The target is an ABM domain-containing protein from bacteria.

Target sequence: MSNEDLVFYVKLHVKPERVDEWREAVTEIIEKMSREDSFVSCQLHRDAQDPNLFTLYERWREPSVEVFLQRQAKPYREAYEARLPELLQRPREPAVLVPLGEWHRRD

Starting nanobody sequence, numbered sequentially: QLQLVESGGGLVQAGGSMRLSCAASGSIITDLMGWHRQAPGKQRELVAAILGDRINYDDSVKGRFTISRDNTKNTVYLQMNSLKVEDTAVYYCARVKLSNLFKKYWGQGTQVTVSS

Backbone model:
């Protein structure tokens, strides 16, 4: 993990009746994002207690949010971004995180 | 509508300094704020951006320009030192809310002209 990776932590409160639709849409967009040269990883989780609360932990090899926005304003995002408000209970809650360290099991 | 008003532009000699201001309506504490510029016949390009304590500069201005903000006045500044003729452009303030990253709000722009 690069200390200069751009890291997003995104909370999404999905409408109960739209969870399957959102799961399909977000999986499709993540698969497209995963082919980008600067993509590092994306982890999707559901909250263990709230079946409608989901989180994304995204890592990108981009120097800043502004450069990310410029480089990743791809046409394939347009449909997802247009649909997202109707799938969510409220606007998504992103945060930009600063990498401070990463530890993995050692042999 | 979120409003952004730039000020501080004008004519300056090469090697000189100038400070731009961008007054925003409403709190900017959680927003991505930035400066872009557009020279005649060119596309608008990023100059500097600030989000929280993270700052990014275009390589062409590193060490010469400083972005800063005053959250009590909801104002973002661009201090421009060691100005070059190639810095001549219309400078635009930009605002992005993180809840809708792909929608930018722009000011009207302020002209900066650097003479040799």
């Amino acid at each position: 993990m690069s200390n200069e990776d751009l890291v997003f932590y995104v909370k999404l409160h999905v409408k109960p009746e739209r969870v399957d639709e959102w799961r399909e849409a977000v999986t499709e967009i993540i698969e497209k994002m995963s082919r980008e040269d600067s993509f590092v990883s994306c982890q999707l989780h559901r909250d263990a207690q709230d079946p409608n609360l989901f989180t994304l932990y995204e890592r990108w090899r981009e120097p800043s949010v502004e450069v990310f926005l410029q480089r990743q304003a791809k046409p394939y995002r347009e449909a997802y971004e247009a649909r997202l408000p109707e799938l969510l209970q409220r606007p998504r809650e992103p945060a930009v995180l600063v990498p401070l360290g990463e530890w993995h099991r050692r042999d | 509508q979120l409003q952004l008003v730039e000020s501080g532009g004008g004519l300056v000699q090469a090697g000189g300094s100038m400070r731009l201001s961008c007054a925003a309506s409403g709190s900017i504490i959680t927003d991505l704020m930035g400066w872009h510029r557009q020279a005649p016949g060119k596309q608008r390009e990023l100059v500097a951006a600030i989000l929280g304590d993270r700052i990014n500069y275009d390589d062409s201005v590193k060490g010469r320009f400083t972005i800063s903000r005053d959250n009590t006045k909801n104002t973002v500044y661009l201090q421009m030192n060691s100005l070059k003729v190639e810095d001549t452009a219309v400078y635009y303030c930009a605002r992005v809310k993180l809840s809708n990253l792909f929608k930018k709000y722009w000011g009207q722009g302020t002209q900066v002209t650097v003479s040799s």

All structures and binding effects here are computed, not measured.

The first trial pairs A49R in the binder's CDR2 with F102L in CDR3. A49 only grazes target E66, while F102 rests against target L69, A73, R77 and E81. Does binding get worse or better?

Prediction: Worse, most likely. The variant has no reliably modelled pose, so contacts cannot explain the loss, and neither edit can be blamed alone. The starting design remains the baseline.

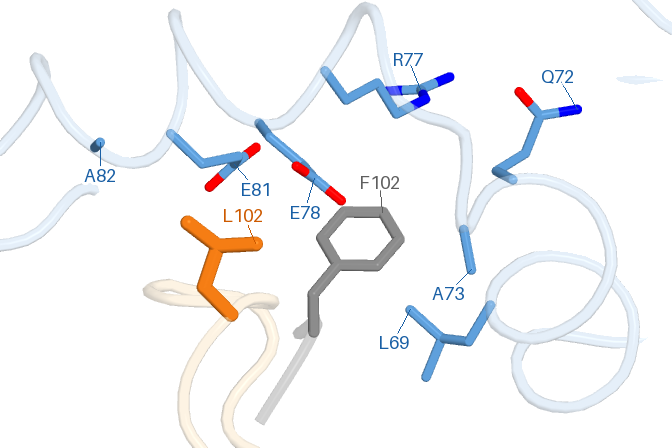
F102L near target L69, A73, R77 and E81, with the old side chain gray, the new one orange and target residues blue. Dashes in these pictures mark polar contacts in a single prediction; the text goes by what most predictions agree on, which may be fewer bonds.

In the binder's CDR2, N56 lies against S64 in a target loop. Does binding rise after N56E?

Prediction: Yes, it rises. E56 forms a hydrogen bond with S64, and binder F102 gains contact with target F68. A carboxylate is a good acceptor for a serine hydroxyl, which may explain the gain. N56E joins the baseline.

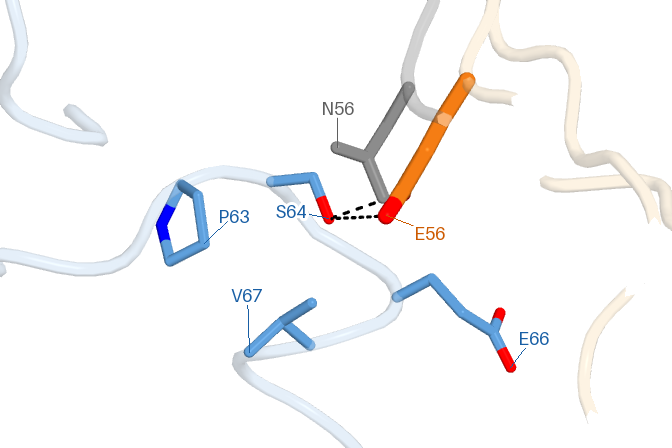
N56E beside target P63, S64, E66 and V67.

Binder R54, also in CDR2, brushes target V96, L97 and V98. Would R54I be an affinity-maturing edit?

Prediction: Yes, it matures affinity. I54 settles against V98, and a branched hydrocarbon probably suits this nonpolar stretch better than a charged arginine. Elsewhere, binder L32 and A49 gain contact with target E66, while binder H36 loses its hydrogen bond to it. R54I is carried forward.

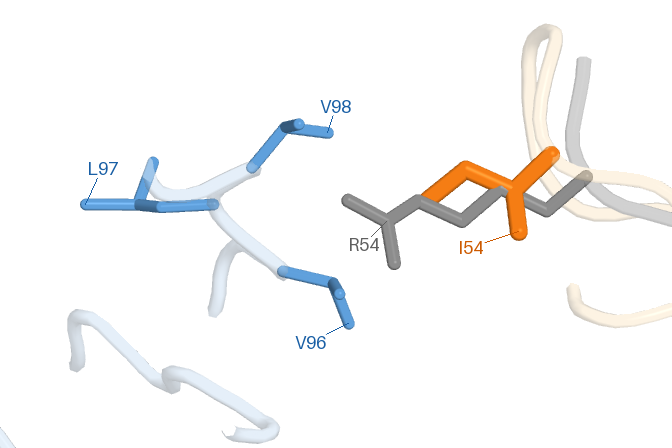
R54I beside target V96, L97 and V98.

The edit L32V shortens a CDR1 side chain that sits against V65 and E66 on a target helix. Would it disrupt binding?

Prediction: Yes, binding is severely disrupted. V32 still meets V65 but no longer reaches E66, and a new contact between binder L98 and target V96 does not compensate. Leucine's extra length probably fills space that valine leaves open. The baseline keeps L32.

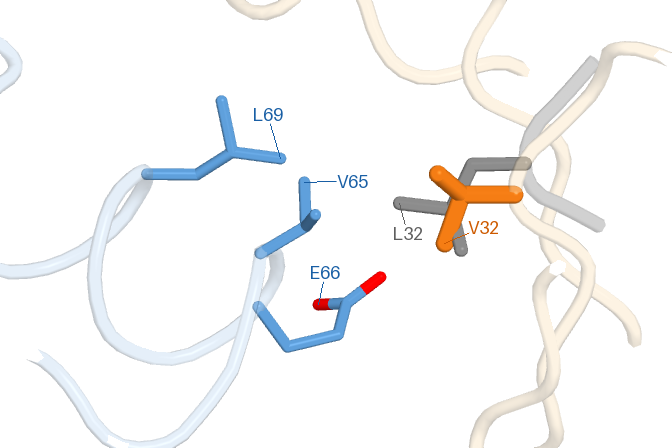
L32V with target V65, E66 and L69.

In the baseline, the CDR3 ring of F102 lies among target F68, L69, Q72, A73 and R77. What consequence does F102R have for binding?

Prediction: Binding becomes much weaker. R102 contacts only target E81. Binder S99 also loses its backbone hydrogen bond to target R92, and binder L101 parts from target F8. A flexible, charged chain seems unable to replace the ring's broad packing, which may also steady the neighboring loop residues. F102 stays.

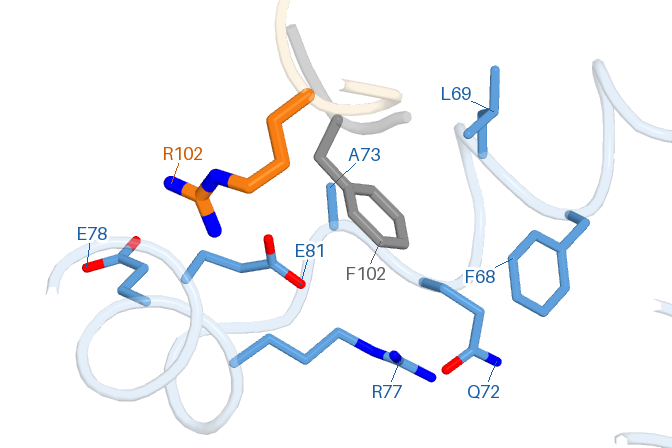
F102R among target F68, L69, Q72, A73, R77 and E81.

This trial combines E56Y in CDR2 with L101M in CDR3. E56 hydrogen-bonds to target S64, and L101 touches target F8 and L69. Would you call the result a stronger or weaker binder?

Prediction: Neither; it is comparable to the baseline. Y56 trades the hydrogen bond for packing against target P63, S64 and V67, M101 keeps leucine's partners, and binder H36 regains its hydrogen bond to target E66. The new contacts may offset the lost one, though the edits cannot be judged separately. Neither is kept.

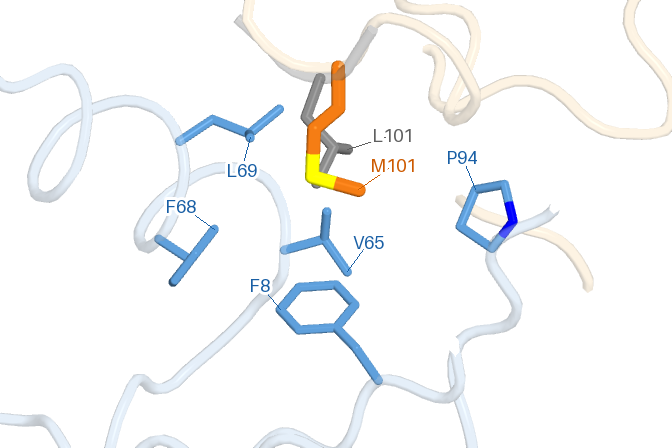
L101M with target F8, V65, F68, L69 and P94.

K104 in the binder's CDR3 forms a salt bridge with target E66. Does binding get worse or better with K104I?

Prediction: Worse, most likely. I104 makes no lasting contact with the target. An uncharged side chain cannot pair with glutamate, so the missing salt bridge is the likely cost. The baseline retains K104.

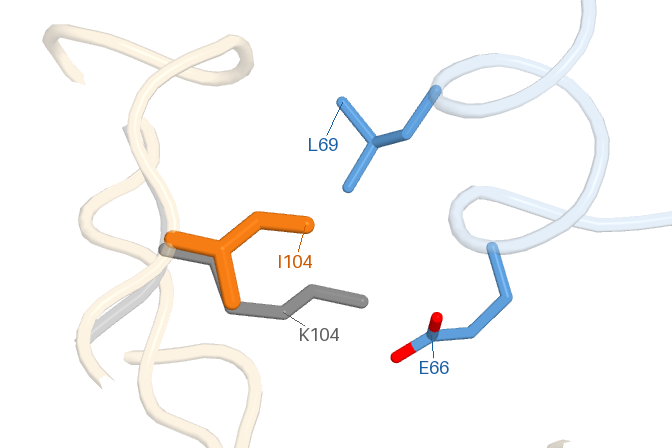
K104I near target E66 and L69.

Two adjacent CDR3 edits come together, N100R and L101P. N100 skims target E81 and R92, while L101 leans on target F8 and L69. Does binding rise?

Prediction: Yes, it rises. The new side chains make only faint contact, R100 with target P85 and P101 with target L69, E81 and R92. Binder S99 now nestles against R92, and binder F102 gains E81 while losing target F68. Binder L32 and A49 no longer pack against target E66. Proline may stiffen the loop in a useful shape, but neither edit can take the credit alone. Both enter the baseline.

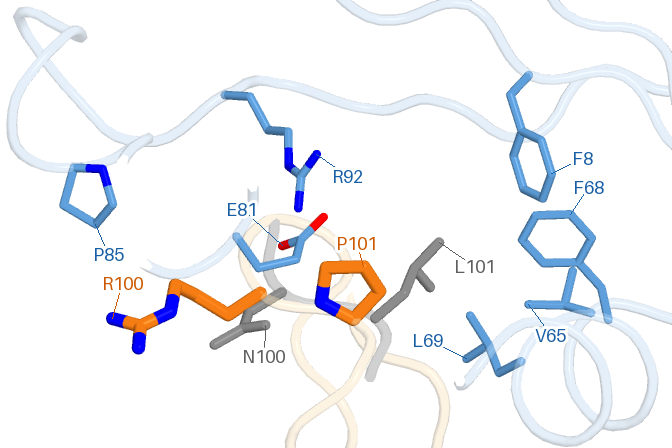
L101P and N100R with target F8, L69, E81, P85 and R92.

Binder S99 in CDR3 lies against R92 in a target loop and shares a backbone hydrogen bond with it. Would S99F count as an affinity-maturing edit?

Prediction: No, it erodes affinity sharply. No dependable pose emerges, so the new contacts are unknown. One possibility is that a bulky ring cannot fit where serine lets the two chains approach closely. S99 is retained.

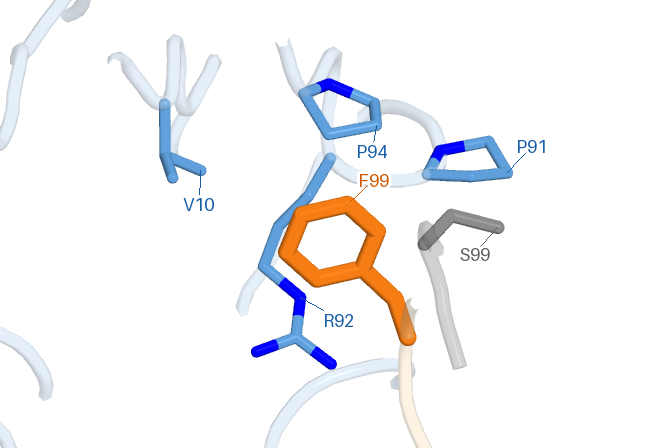
S99F near target V10, P91, R92 and P94.

Binder F102 now touches target L69, Q72, A73, R77 and E81. Would F102T disrupt binding?

Prediction: Yes, binding is badly disrupted. The variant cannot be placed on the target with confidence. Small, polar threonine presumably cannot span the surface that the ring covers. The baseline is unchanged.

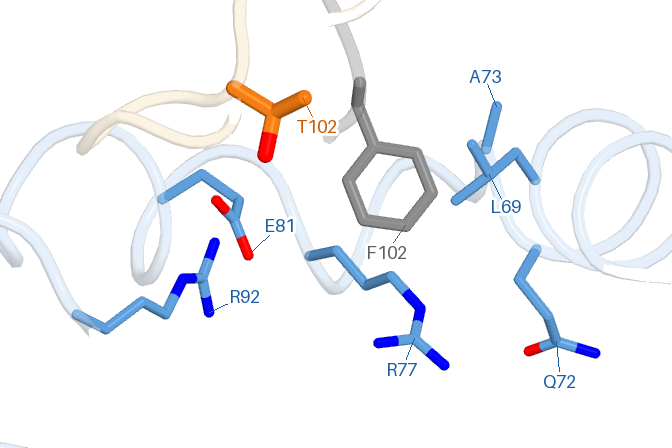
F102T, laid onto the earlier design's pose, with target L69, Q72, A73, R77, E81 and R92.

K97D reverses the charge of a CDR3 residue that has no persistent contact with the target. What consequence does it have for binding?

Prediction: Binding becomes stronger. D97 has no stable target partner either, so contacts do not explain the gain. An effect on loop shape or longer-range electrostatics is possible. K97D joins the baseline.

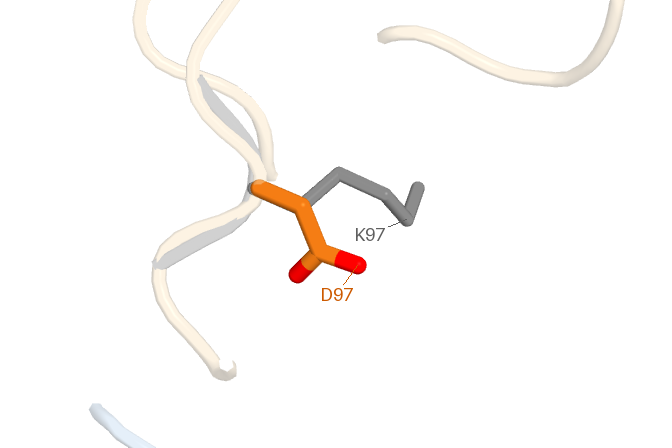
K97D, with no target residue close enough to be drawn.

The binder's V96, in CDR3, rests on L69 in a target helix. If V96Y is made, would you call the result a stronger or weaker binder?

Prediction: Weaker. Y96 keeps L69 and adds target E66, so the contacts alone do not account for the loss. The larger ring may crowd the interface or shield the charge of E66 from water. Valine stays.

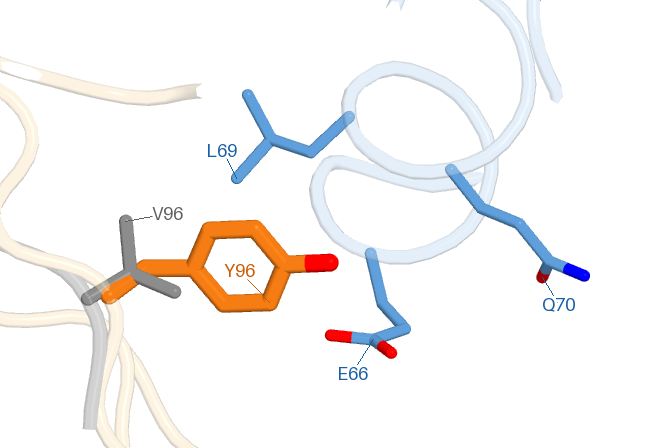
Binder edit V96Y beside target E66, L69 and Q70.

E56L puts a nonpolar side chain in place of the CDR2 glutamate that hydrogen-bonds to target S64. Can you tell whether binding gets worse or better?

Prediction: Worse, most likely. L56 only grazes target S64 and E66. Leucine cannot form the side-chain hydrogen bond and, unlike tyrosine, seems to offer little packing in exchange. The baseline keeps E56.

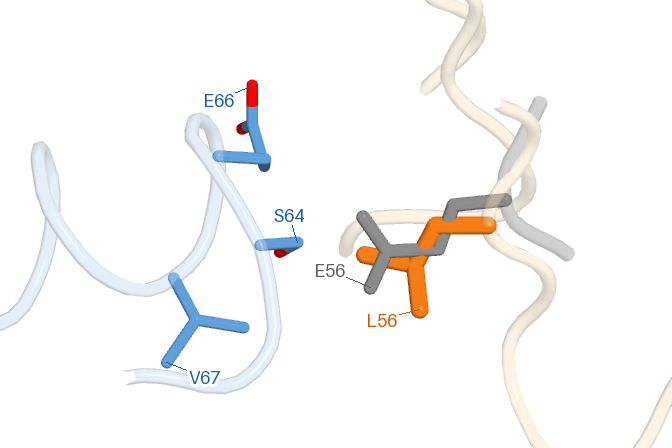
E56L near target S64, E66 and V67.

This trial pairs E56H in CDR2 with K104R in CDR3. E56 supplies the hydrogen bond to target S64, and K104 the salt bridge to target E66. Does binding rise after these edits?

Prediction: No, it falls. R104 preserves the salt bridge, while H56 lies against target S64 and V67 without the hydrogen bond. That lost bond is a plausible cause, although a cost from the bulkier arginine cannot be excluded. Neither edit is kept.

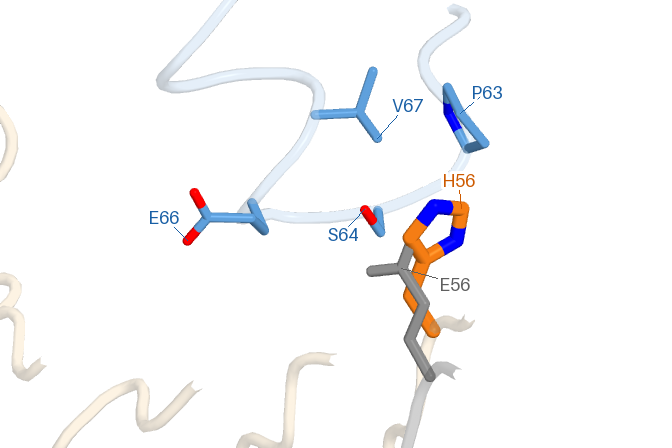
E56H beside target P63, S64, E66 and V67.

Binder L98 in CDR3 sits against P94 on a target strand. Would L98M be considered an affinity-maturing edit?

Prediction: No, affinity stays about flat. M98 contacts target V65 instead of P94. Elsewhere, binder I54, P101 and F102 gain packing with target V96, L69 and F68, respectively. Swapping one hydrophobic partner for another seems an even trade, and the extra contacts bring no clear benefit. L98 remains in the baseline.

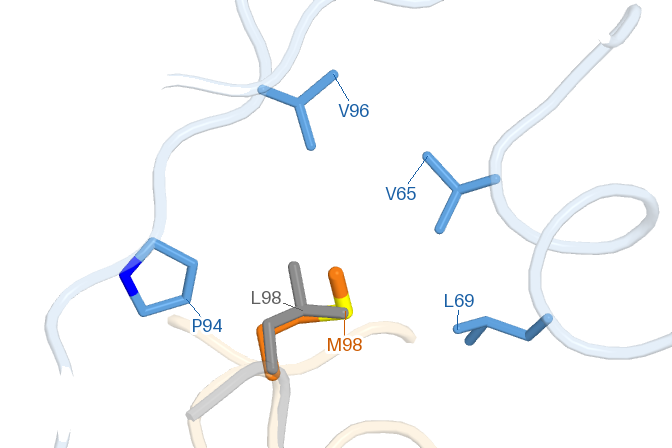
L98M among target V65, L69, P94 and V96.

F102N places a small amide where the binder's ring meets target L69, Q72, A73, R77 and E81. Would it disrupt binding?

Prediction: Yes, binding is disrupted. N102 holds on to E81 alone. As with the other replacements here, the likely problem is the loss of a broad aromatic surface. F102 stays.

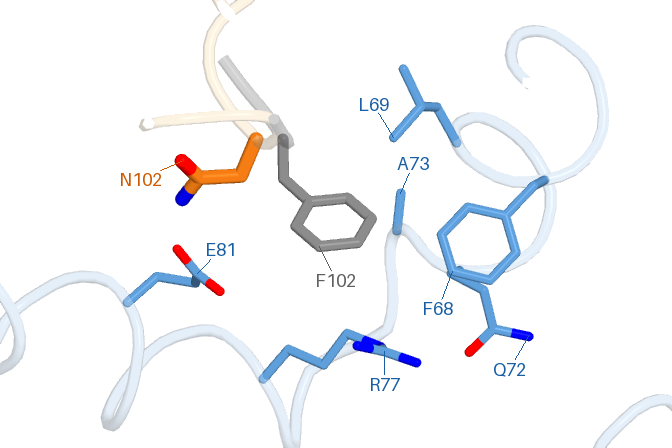
F102N with target F68, L69, Q72, A73, R77 and E81.

The best design overall carries R54I, N56E, K97D, N100R and L101P. It is predicted to bind far better than the starting nanobody, and its interface is modelled with confidence.

Final sequence: QLQLVESGGGLVQAGGSMRLSCAASGSIITDLMGWHRQAPGKQRELVAAILGDIIEYDDSVKGRFTISRDNTKNTVYLQMNSLKVEDTAVYYCARVDLSRPFKKYWGQGTQVTVSS

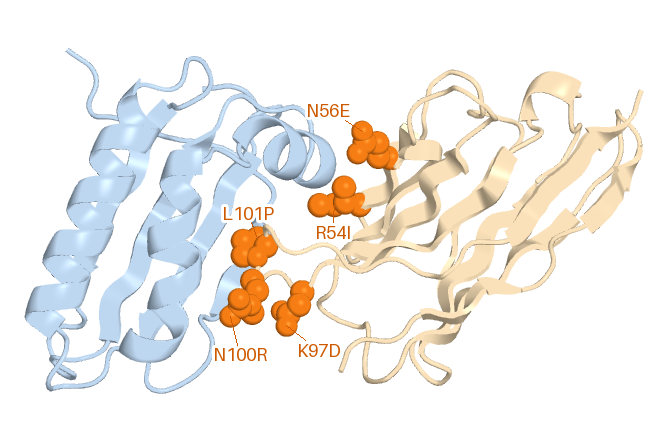
The whole final complex, with the target pale blue, the binder pale orange and side chains that differ from the start as orange spheres.

Against this target, the predictions favor closely fitted nonpolar packing supported by a few polar links. Binder position 102 prefers phenylalanine, spread across target L69, Q72, A73, R77 and E81. Binder L32 and V96 supply aliphatic side chains of suitable size for target V65 and L69, while binder L51 and L98 cover target V96 and P94. Methionine is tolerated at 98, and isoleucine is preferred to arginine at 54.

For the polar links, the predictions favor glutamate at binder position 56 for target S64, a positive side chain at 104 for target E66, and a small serine at 99 beside target R92. Framework residues H36 and L46 also meet E66, though no trial tests them. Within CDR3, D97 and the pair R100 and P101 are favored despite little direct contact.

The edits to avoid, by these predictions, are replacing the ring at 102, shortening L32, putting bulky aromatics at binder positions 96 or 99, removing the charge at 104, and giving up the hydrogen bond at 56 without enough packing in return.